User: The target is an EthD domain-containing protein from Halobacteria: MVILARRREDMSHEECIEYMEEEHAPLVQELPGLRKYQSSVPLNPDEAGFDEMAQLWFDSPEEMNDAFESEAGRRVQEDAENFLDADSALMIPVADETVRVNELD
The starting minibinder is: SGRLREAIRQIEAKARLIENGEVTEPAELIRVKQEIFQNMVEAERLKSPLVPGGPREAWRKEVRRQIFVFRVFAAGGLLEKVVETSKKVVRLLN

The predicted pose of the binder on its target:
């Protein structure tokens, strides 16, 4: 799952990212069945049209749905409304990942 | 209001199309699911404008949670769950 989200109108980009790192990401890490979690911040959020990209990996669509139906999933969804424009967020299902090159540690 | 009732009617009608197997092409399914979502957001806004701490806070939180879960099921391609969640949202809106 790939999520592209914009900050709330009453927050700066920097406030949004600080909240994400300090408050939101620890909640996401509690999702049951979460296998991998990455976040990325665009260099120019106004040009990109979003402030934050999240990538979440699960073993199946069913495990992803169970995670977000759980109490931990409820906390993640409710907390997202504290710093993101939830209605404008893009939620993109993706096929299996193909690693073409990985020379990073 | 008439706009609220129309949004609810659109959610119901489009969820029935999926439930009855009347939409099977992937591109059409994506459009129908997106239309359901857009009508859910519209209906929630019409019934209870966002006011933090207002008298409908618990109801609004539950509606917004079910709309989010709908989006997860739609993304996962779990059509039976998409239909079930659409019906739940309609019940909350009524």
């Amino acid at each position: 799952m790939v999520i592209l989200a914009r900050r709330r109108e009453d927050m700066s980009h920097e406030e949004c990212i600080e909240y994400m790192e300090e408050e939101h990401a620890p909640l996401v890490q509690e999702l049951p069945g979460l296998r991998k979690y990455q976040s990325s911040v665009p260099l120019n959020p106004d040009e990109a049209g979003f402030d934050e990209m999240a990538q979440l990996w699960f073993d199946s669509p069913e495990e992803m749905n169970d995670a977000f139906e759980s109490e931990a999933g409820r906390r993640v969804q409710e907390d997202a409304e504290n710093f993101l424009d939830a209605d404008s967020a893009l939620m993109i299902p993706v096929a299996d990942e193909t690693v073409r090159v990985n020379e990073l540690d | 209001s008439g706009r609220l009732r129309e949004a609810i009617r659109q959610i119901e009608a489009k969820a029935r199309l999926i439930e009855n197997g009347e939409v099977t092409e992937p591109a059409e399914l994506i459009r129908v699911k997106q239309e359901i979502f857009q009508n859910m957001v519209e209906a929630e806004r019409l019934k209870s404008p966002l006011v933090p701490g207002g008298p409908r806070e618990a109801w609004r939180k539950e509606v917004r949670r079910q709309i989010f879960v709908f989006r997860v099921f739609a993304a996962g391609g779990l059509l039976e769950k998409v239909v079930e969640t659409s019906k739940k949202v309609v019940r909350l809106l009524n």
Where do they meet?

Advisor: Mainly along the binder's third helix, which lies against nonpolar target residues M64, F68 and M91 and charged ones including E69, R74, E81 and D87. All structures and binding effects here are computed and would need testing by experiment.

User: Verdict on binder change R65Y?

Advisor: Predicted to be strongly beneficial, so this variant becomes the incumbent, the design that further changes build on. On helix 3, tyrosine, like arginine, hydrogen-bonds to the backbone of target F68 and E69 and rests against R74 and Q77. Those unchanged contacts don't explain the gain, though removing a positive charge beside target R74 may help.

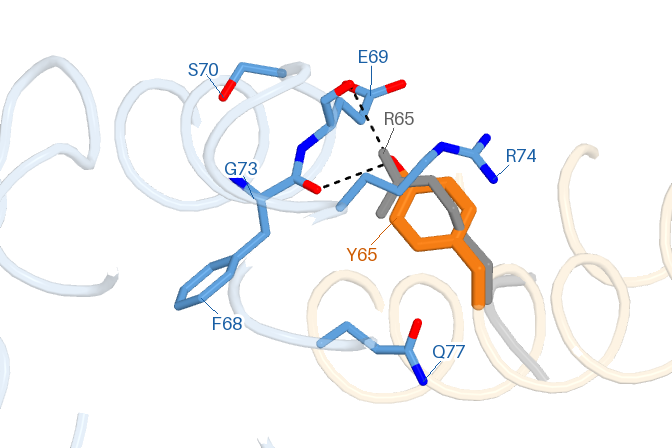
R65Y, with the old side chain gray, the new one orange, and target F68, E69, S70, G73, R74 and Q77 blue. Only one of the repeated predictions is pictured each time, with dashes for its possible hydrogen bonds; a bond that most other predictions lack is treated as absent in the text.

User: Is F73I beneficial, detrimental or neutral?

Advisor: Neutral in the prediction, so F73 stays. Isoleucine at this helix 3 position keeps target N65 but loses E69. Nearby shifts may compensate: binder V69 reaches target E69 and binder L78 reaches P61, although binder V72 leaves N65.

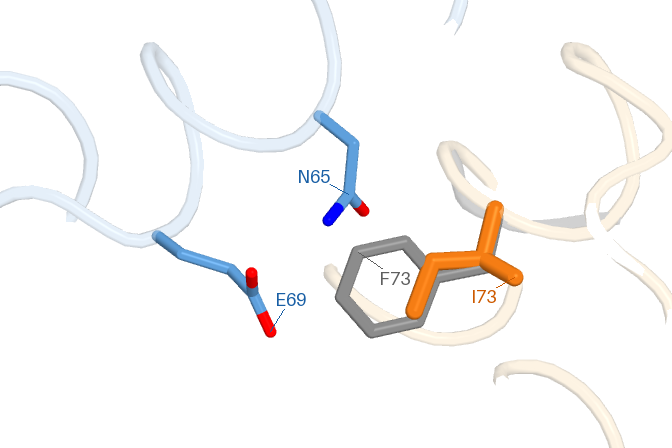
F73I beside target N65 and E69.

User: Is V69L favourable or unfavourable for binding?

Advisor: Favourable, as modelled, and it joins the incumbent. Valine only grazes target F68, whereas leucine extends from helix 3 to lie against both F68 and E69. The extra reach probably outweighs binder V72 losing target M64.

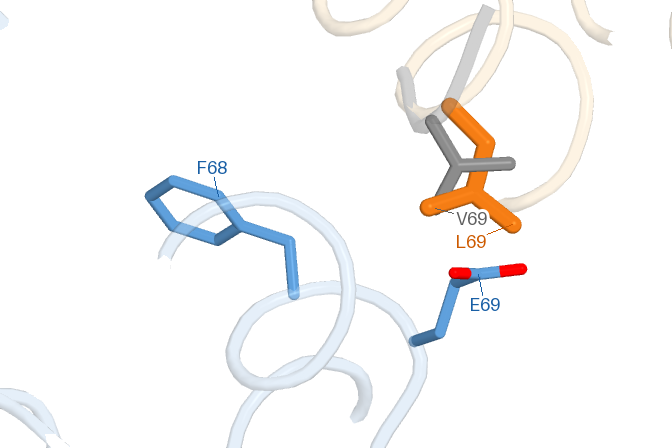
V69L beside target F68 and E69.

User: With F68I, does the binder become less sticky?

Advisor: Yes, it is predicted to be far less sticky. The binder's F68, central to helix 3, touches target F68, Q77 and M91; isoleucine retains only Q77, apparently too short to span the patch. Binder V41 also loses target D87, and binder R60 its salt bridge to E81.

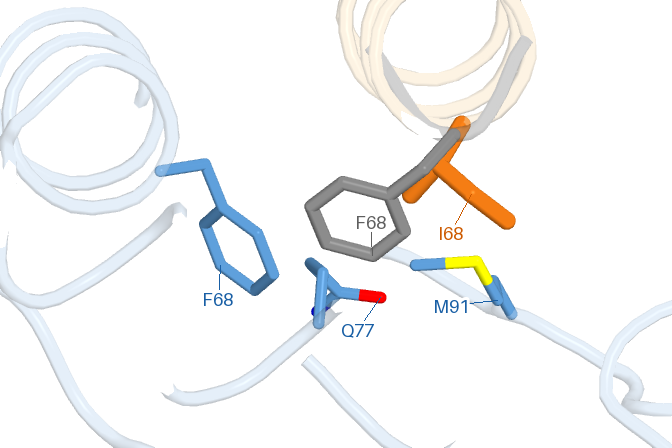
Binder F68I with target F68, Q77 and M91.

User: Verdict on R64Y?

Advisor: Computed to be highly detrimental. This helix 3 arginine forms salt bridges with target E81 and D87, which uncharged tyrosine cannot replace; it merely brushes Q77 and E81. Binder F37 and V41 also lose D87, and the bridge from binder R60 breaks.

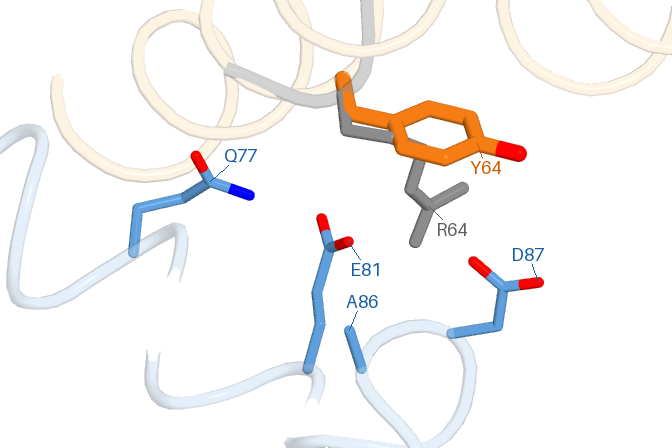
R64Y with target Q77, E81, A86 and D87.

User: Which label fits V41K: beneficial, detrimental or neutral?

Advisor: Detrimental, by prediction. Lysine on helix 2 sits against target D87 as valine does, but gains no salt bridge, and binder F37 loses its contact there. The charge may cost more to shield from water than it returns.

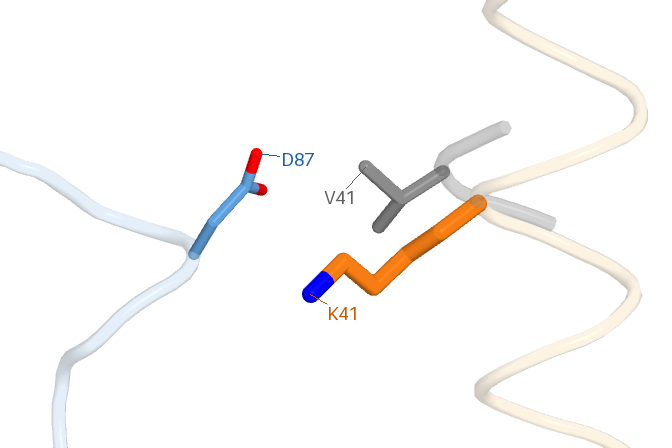
V41K beside target D87.

User: Are V41L and F73A together favourable or unfavourable?

Advisor: Very favourable in the model, and both enter the incumbent. L41 keeps target D87, though binder F37 slips from it. A73 gives up target E69 and scarcely meets N65, while binder V72 regains target M64 and binder L78 gains target P61 and E62. A smaller residue may let its neighbours settle closer, but neither change can be credited alone.

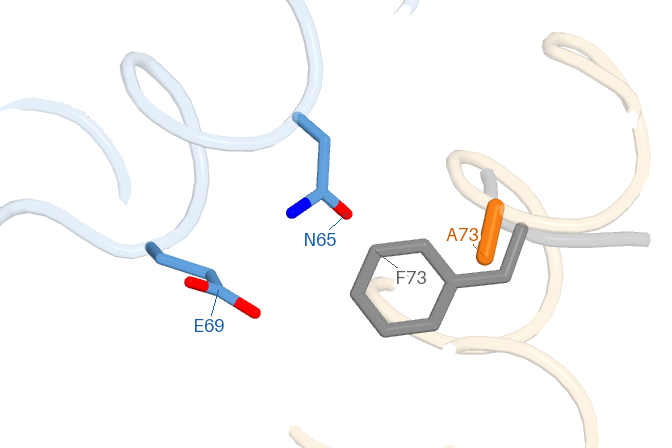
F73A beside target N65 and E69.

User: Does Y65L with R71K make the binder less sticky?

Advisor: Yes, less sticky is the expectation. Leucine still touches target R74 and Q77 but cannot make tyrosine's hydrogen bonds. Further along helix 3, lysine preserves arginine's bonds to the backbone of target A86 and A89 and its contact with M91. That points toward Y65L as the cost, without isolating it.

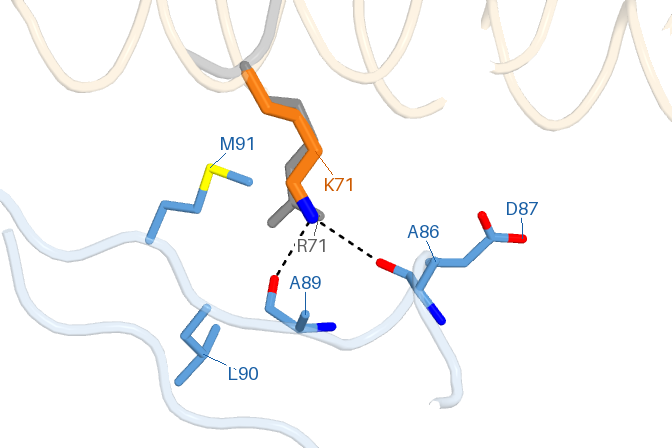
R71K with target A86, D87, A89, L90 and M91.

User: Verdict on F37K with E62S?

Advisor: Severely detrimental, as predicted. In the incumbent, F37 on helix 2 skims target D87, and E62 on helix 3 forms a salt bridge with target R74. The variant cannot be placed reliably on the target, so losing that bridge is only a possible cause.

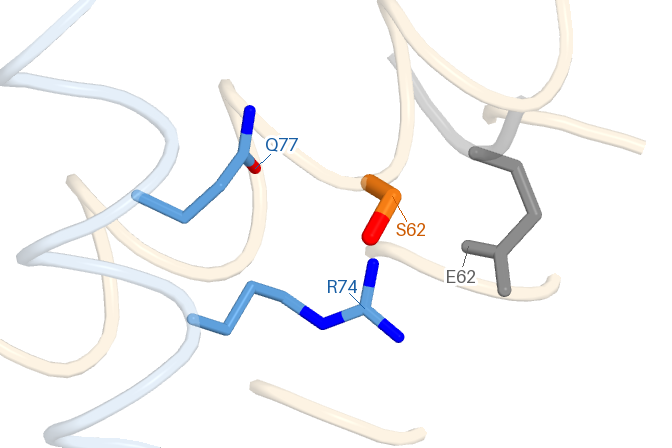
E62S laid onto the incumbent's pose, with target R74 and Q77.

User: Choose a label for F37Y with E62D: beneficial, detrimental or neutral.

Advisor: Neutral by computation, so neither is kept. Aspartate maintains the bridge to target R74. Tyrosine's hydroxyl adds a hydrogen bond to the backbone of target D87, perhaps merely replacing one with water.

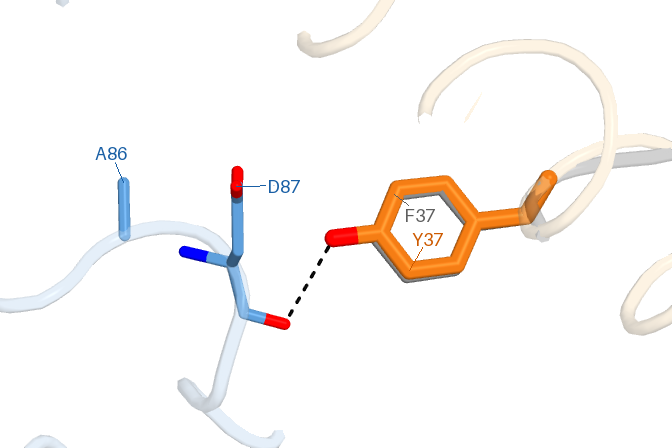
F37Y beside target A86 and D87.

User: Is E62Y favourable or unfavourable?

Advisor: Predicted to be very unfavourable. Tyrosine lacks the negative charge that pairs with target R74, and adds bulk. Either could matter, but there is no trustworthy bound arrangement to inspect.

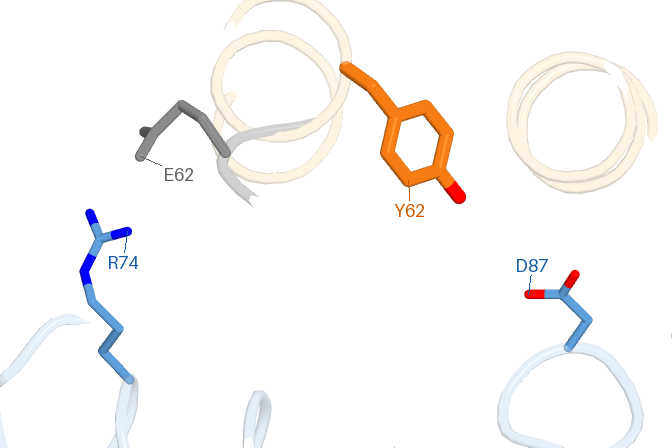
E62Y laid onto the incumbent's pose, with target R74 and D87.

User: Does F68E leave the binder less sticky?

Advisor: Yes, much less in the model. Like isoleucine, glutamate keeps target Q77 but loses F68 and M91, even as binder V72 picks up M91. Both results suggest that this patch suits a large aromatic side chain.

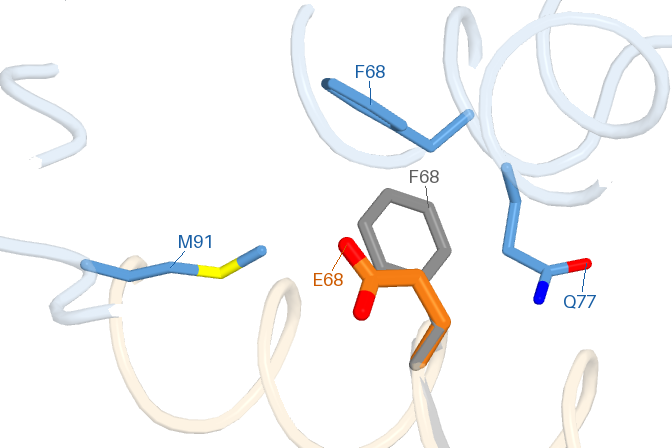
Binder F68E with target F68, Q77 and M91.

User: Verdict on E62D alone?

Advisor: Expected to be neutral, so the incumbent keeps E62. The shorter acid still pairs with target R74, suggesting that charge matters more here than length.

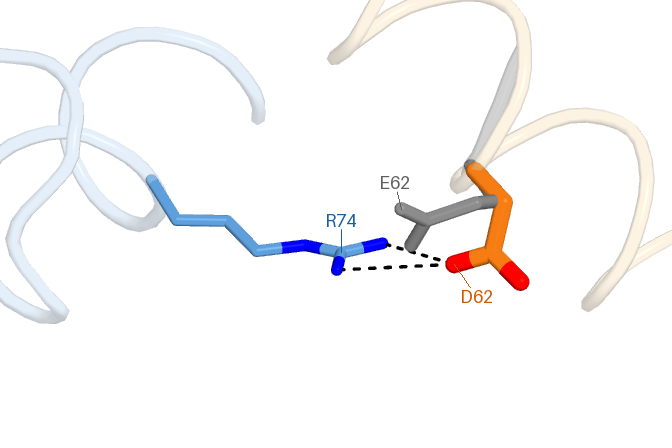
E62D beside target R74.

User: Is R71P beneficial, detrimental or neutral?

Advisor: Heavily detrimental in the prediction. Proline cannot donate arginine's hydrogen bonds to target A86 and A89, and it likely distorts helix 3. This is inference, since the variant's placement is uncertain.

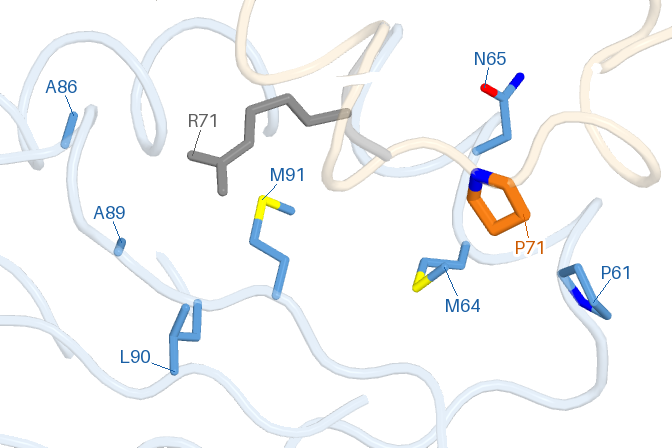
R71P laid onto the incumbent's pose, with target residues including A86, A89 and M91.

User: Is A13E favourable or unfavourable?

Advisor: Neither; it looks neutral in the model and is not kept. Position 13 is on helix 1, where neither residue makes lasting contact with the target.

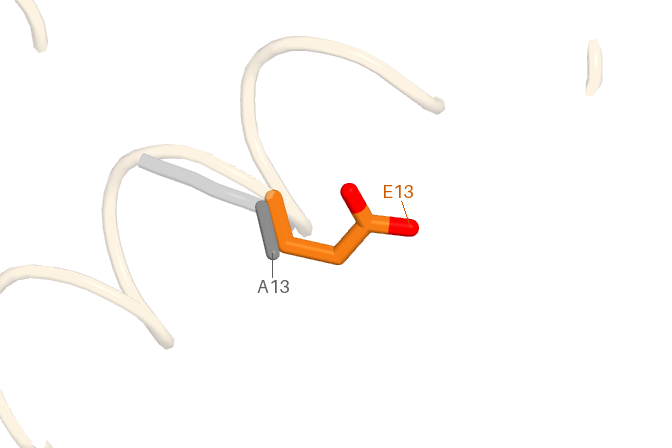
A13E, with no target residue close enough to draw.

User: With R64G and F68S, does the binder become less sticky?

Advisor: Yes, it is computed to be far less sticky. Glycine abandons the bridges to target E81 and D87, while serine keeps Q77 but loses target F68 and M91. Binder E44 also comes near the like-charged target D87. The two changes' shares cannot be separated.

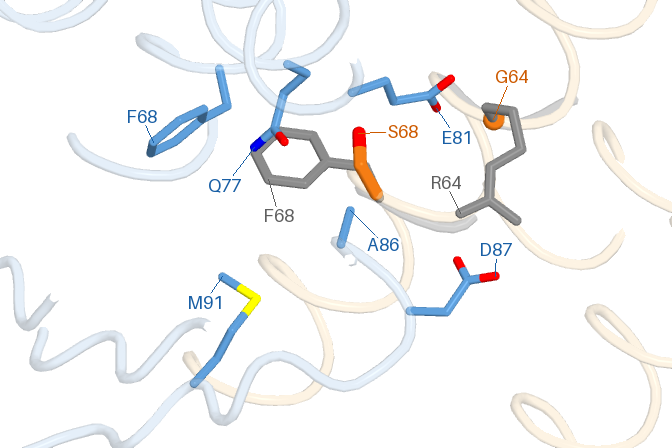
R64G and F68S with target F68, Q77, E81, A86, D87 and M91.

User: Which design ranks best overall?

Advisor: The incumbent carrying V41L, R65Y, V69L and F73A, confidently modelled and predicted to bind far better than the start: SGRLREAIRQIEAKARLIENGEVTEPAELIRVKQEIFQNMLEAERLKSPLVPGGPREAWRKEVRYQIFLFRVAAAGGLLEKVVETSKKVVRLLN

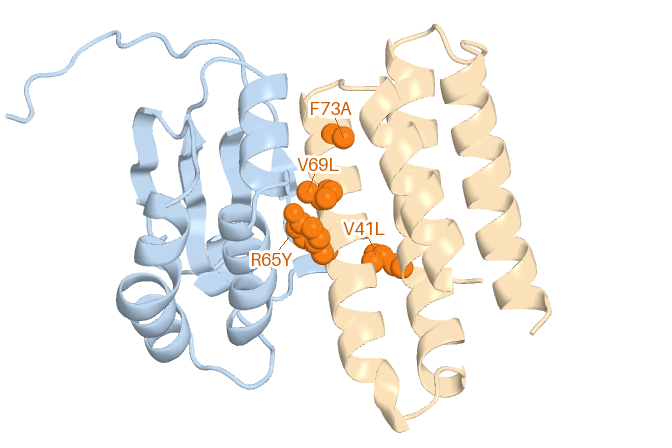
The final complex, with the target pale blue, the binder pale orange, and side chains that differ from the start as orange spheres.

User: What does this target want from a binder?

Advisor: The predictions favour a helix with a nonpolar centre: aromatic F68 against target F68, Q77 and M91, leucine at 69 reaching target F68 and E69, and V72 against target M64. Around it, they favour complementary charges, with R64 facing target E81 and D87 and either acid at 62 facing target R74. Binder Y65 and R71 supply hydrogen bonds to the target's backbone. Leucine at 41 and a small alanine at 73 are favoured as a pair.

They argue against replacing the ring at binder position 68, removing the charge at 62 or 64, placing a positive charge at 41 or 65, and putting proline at 71.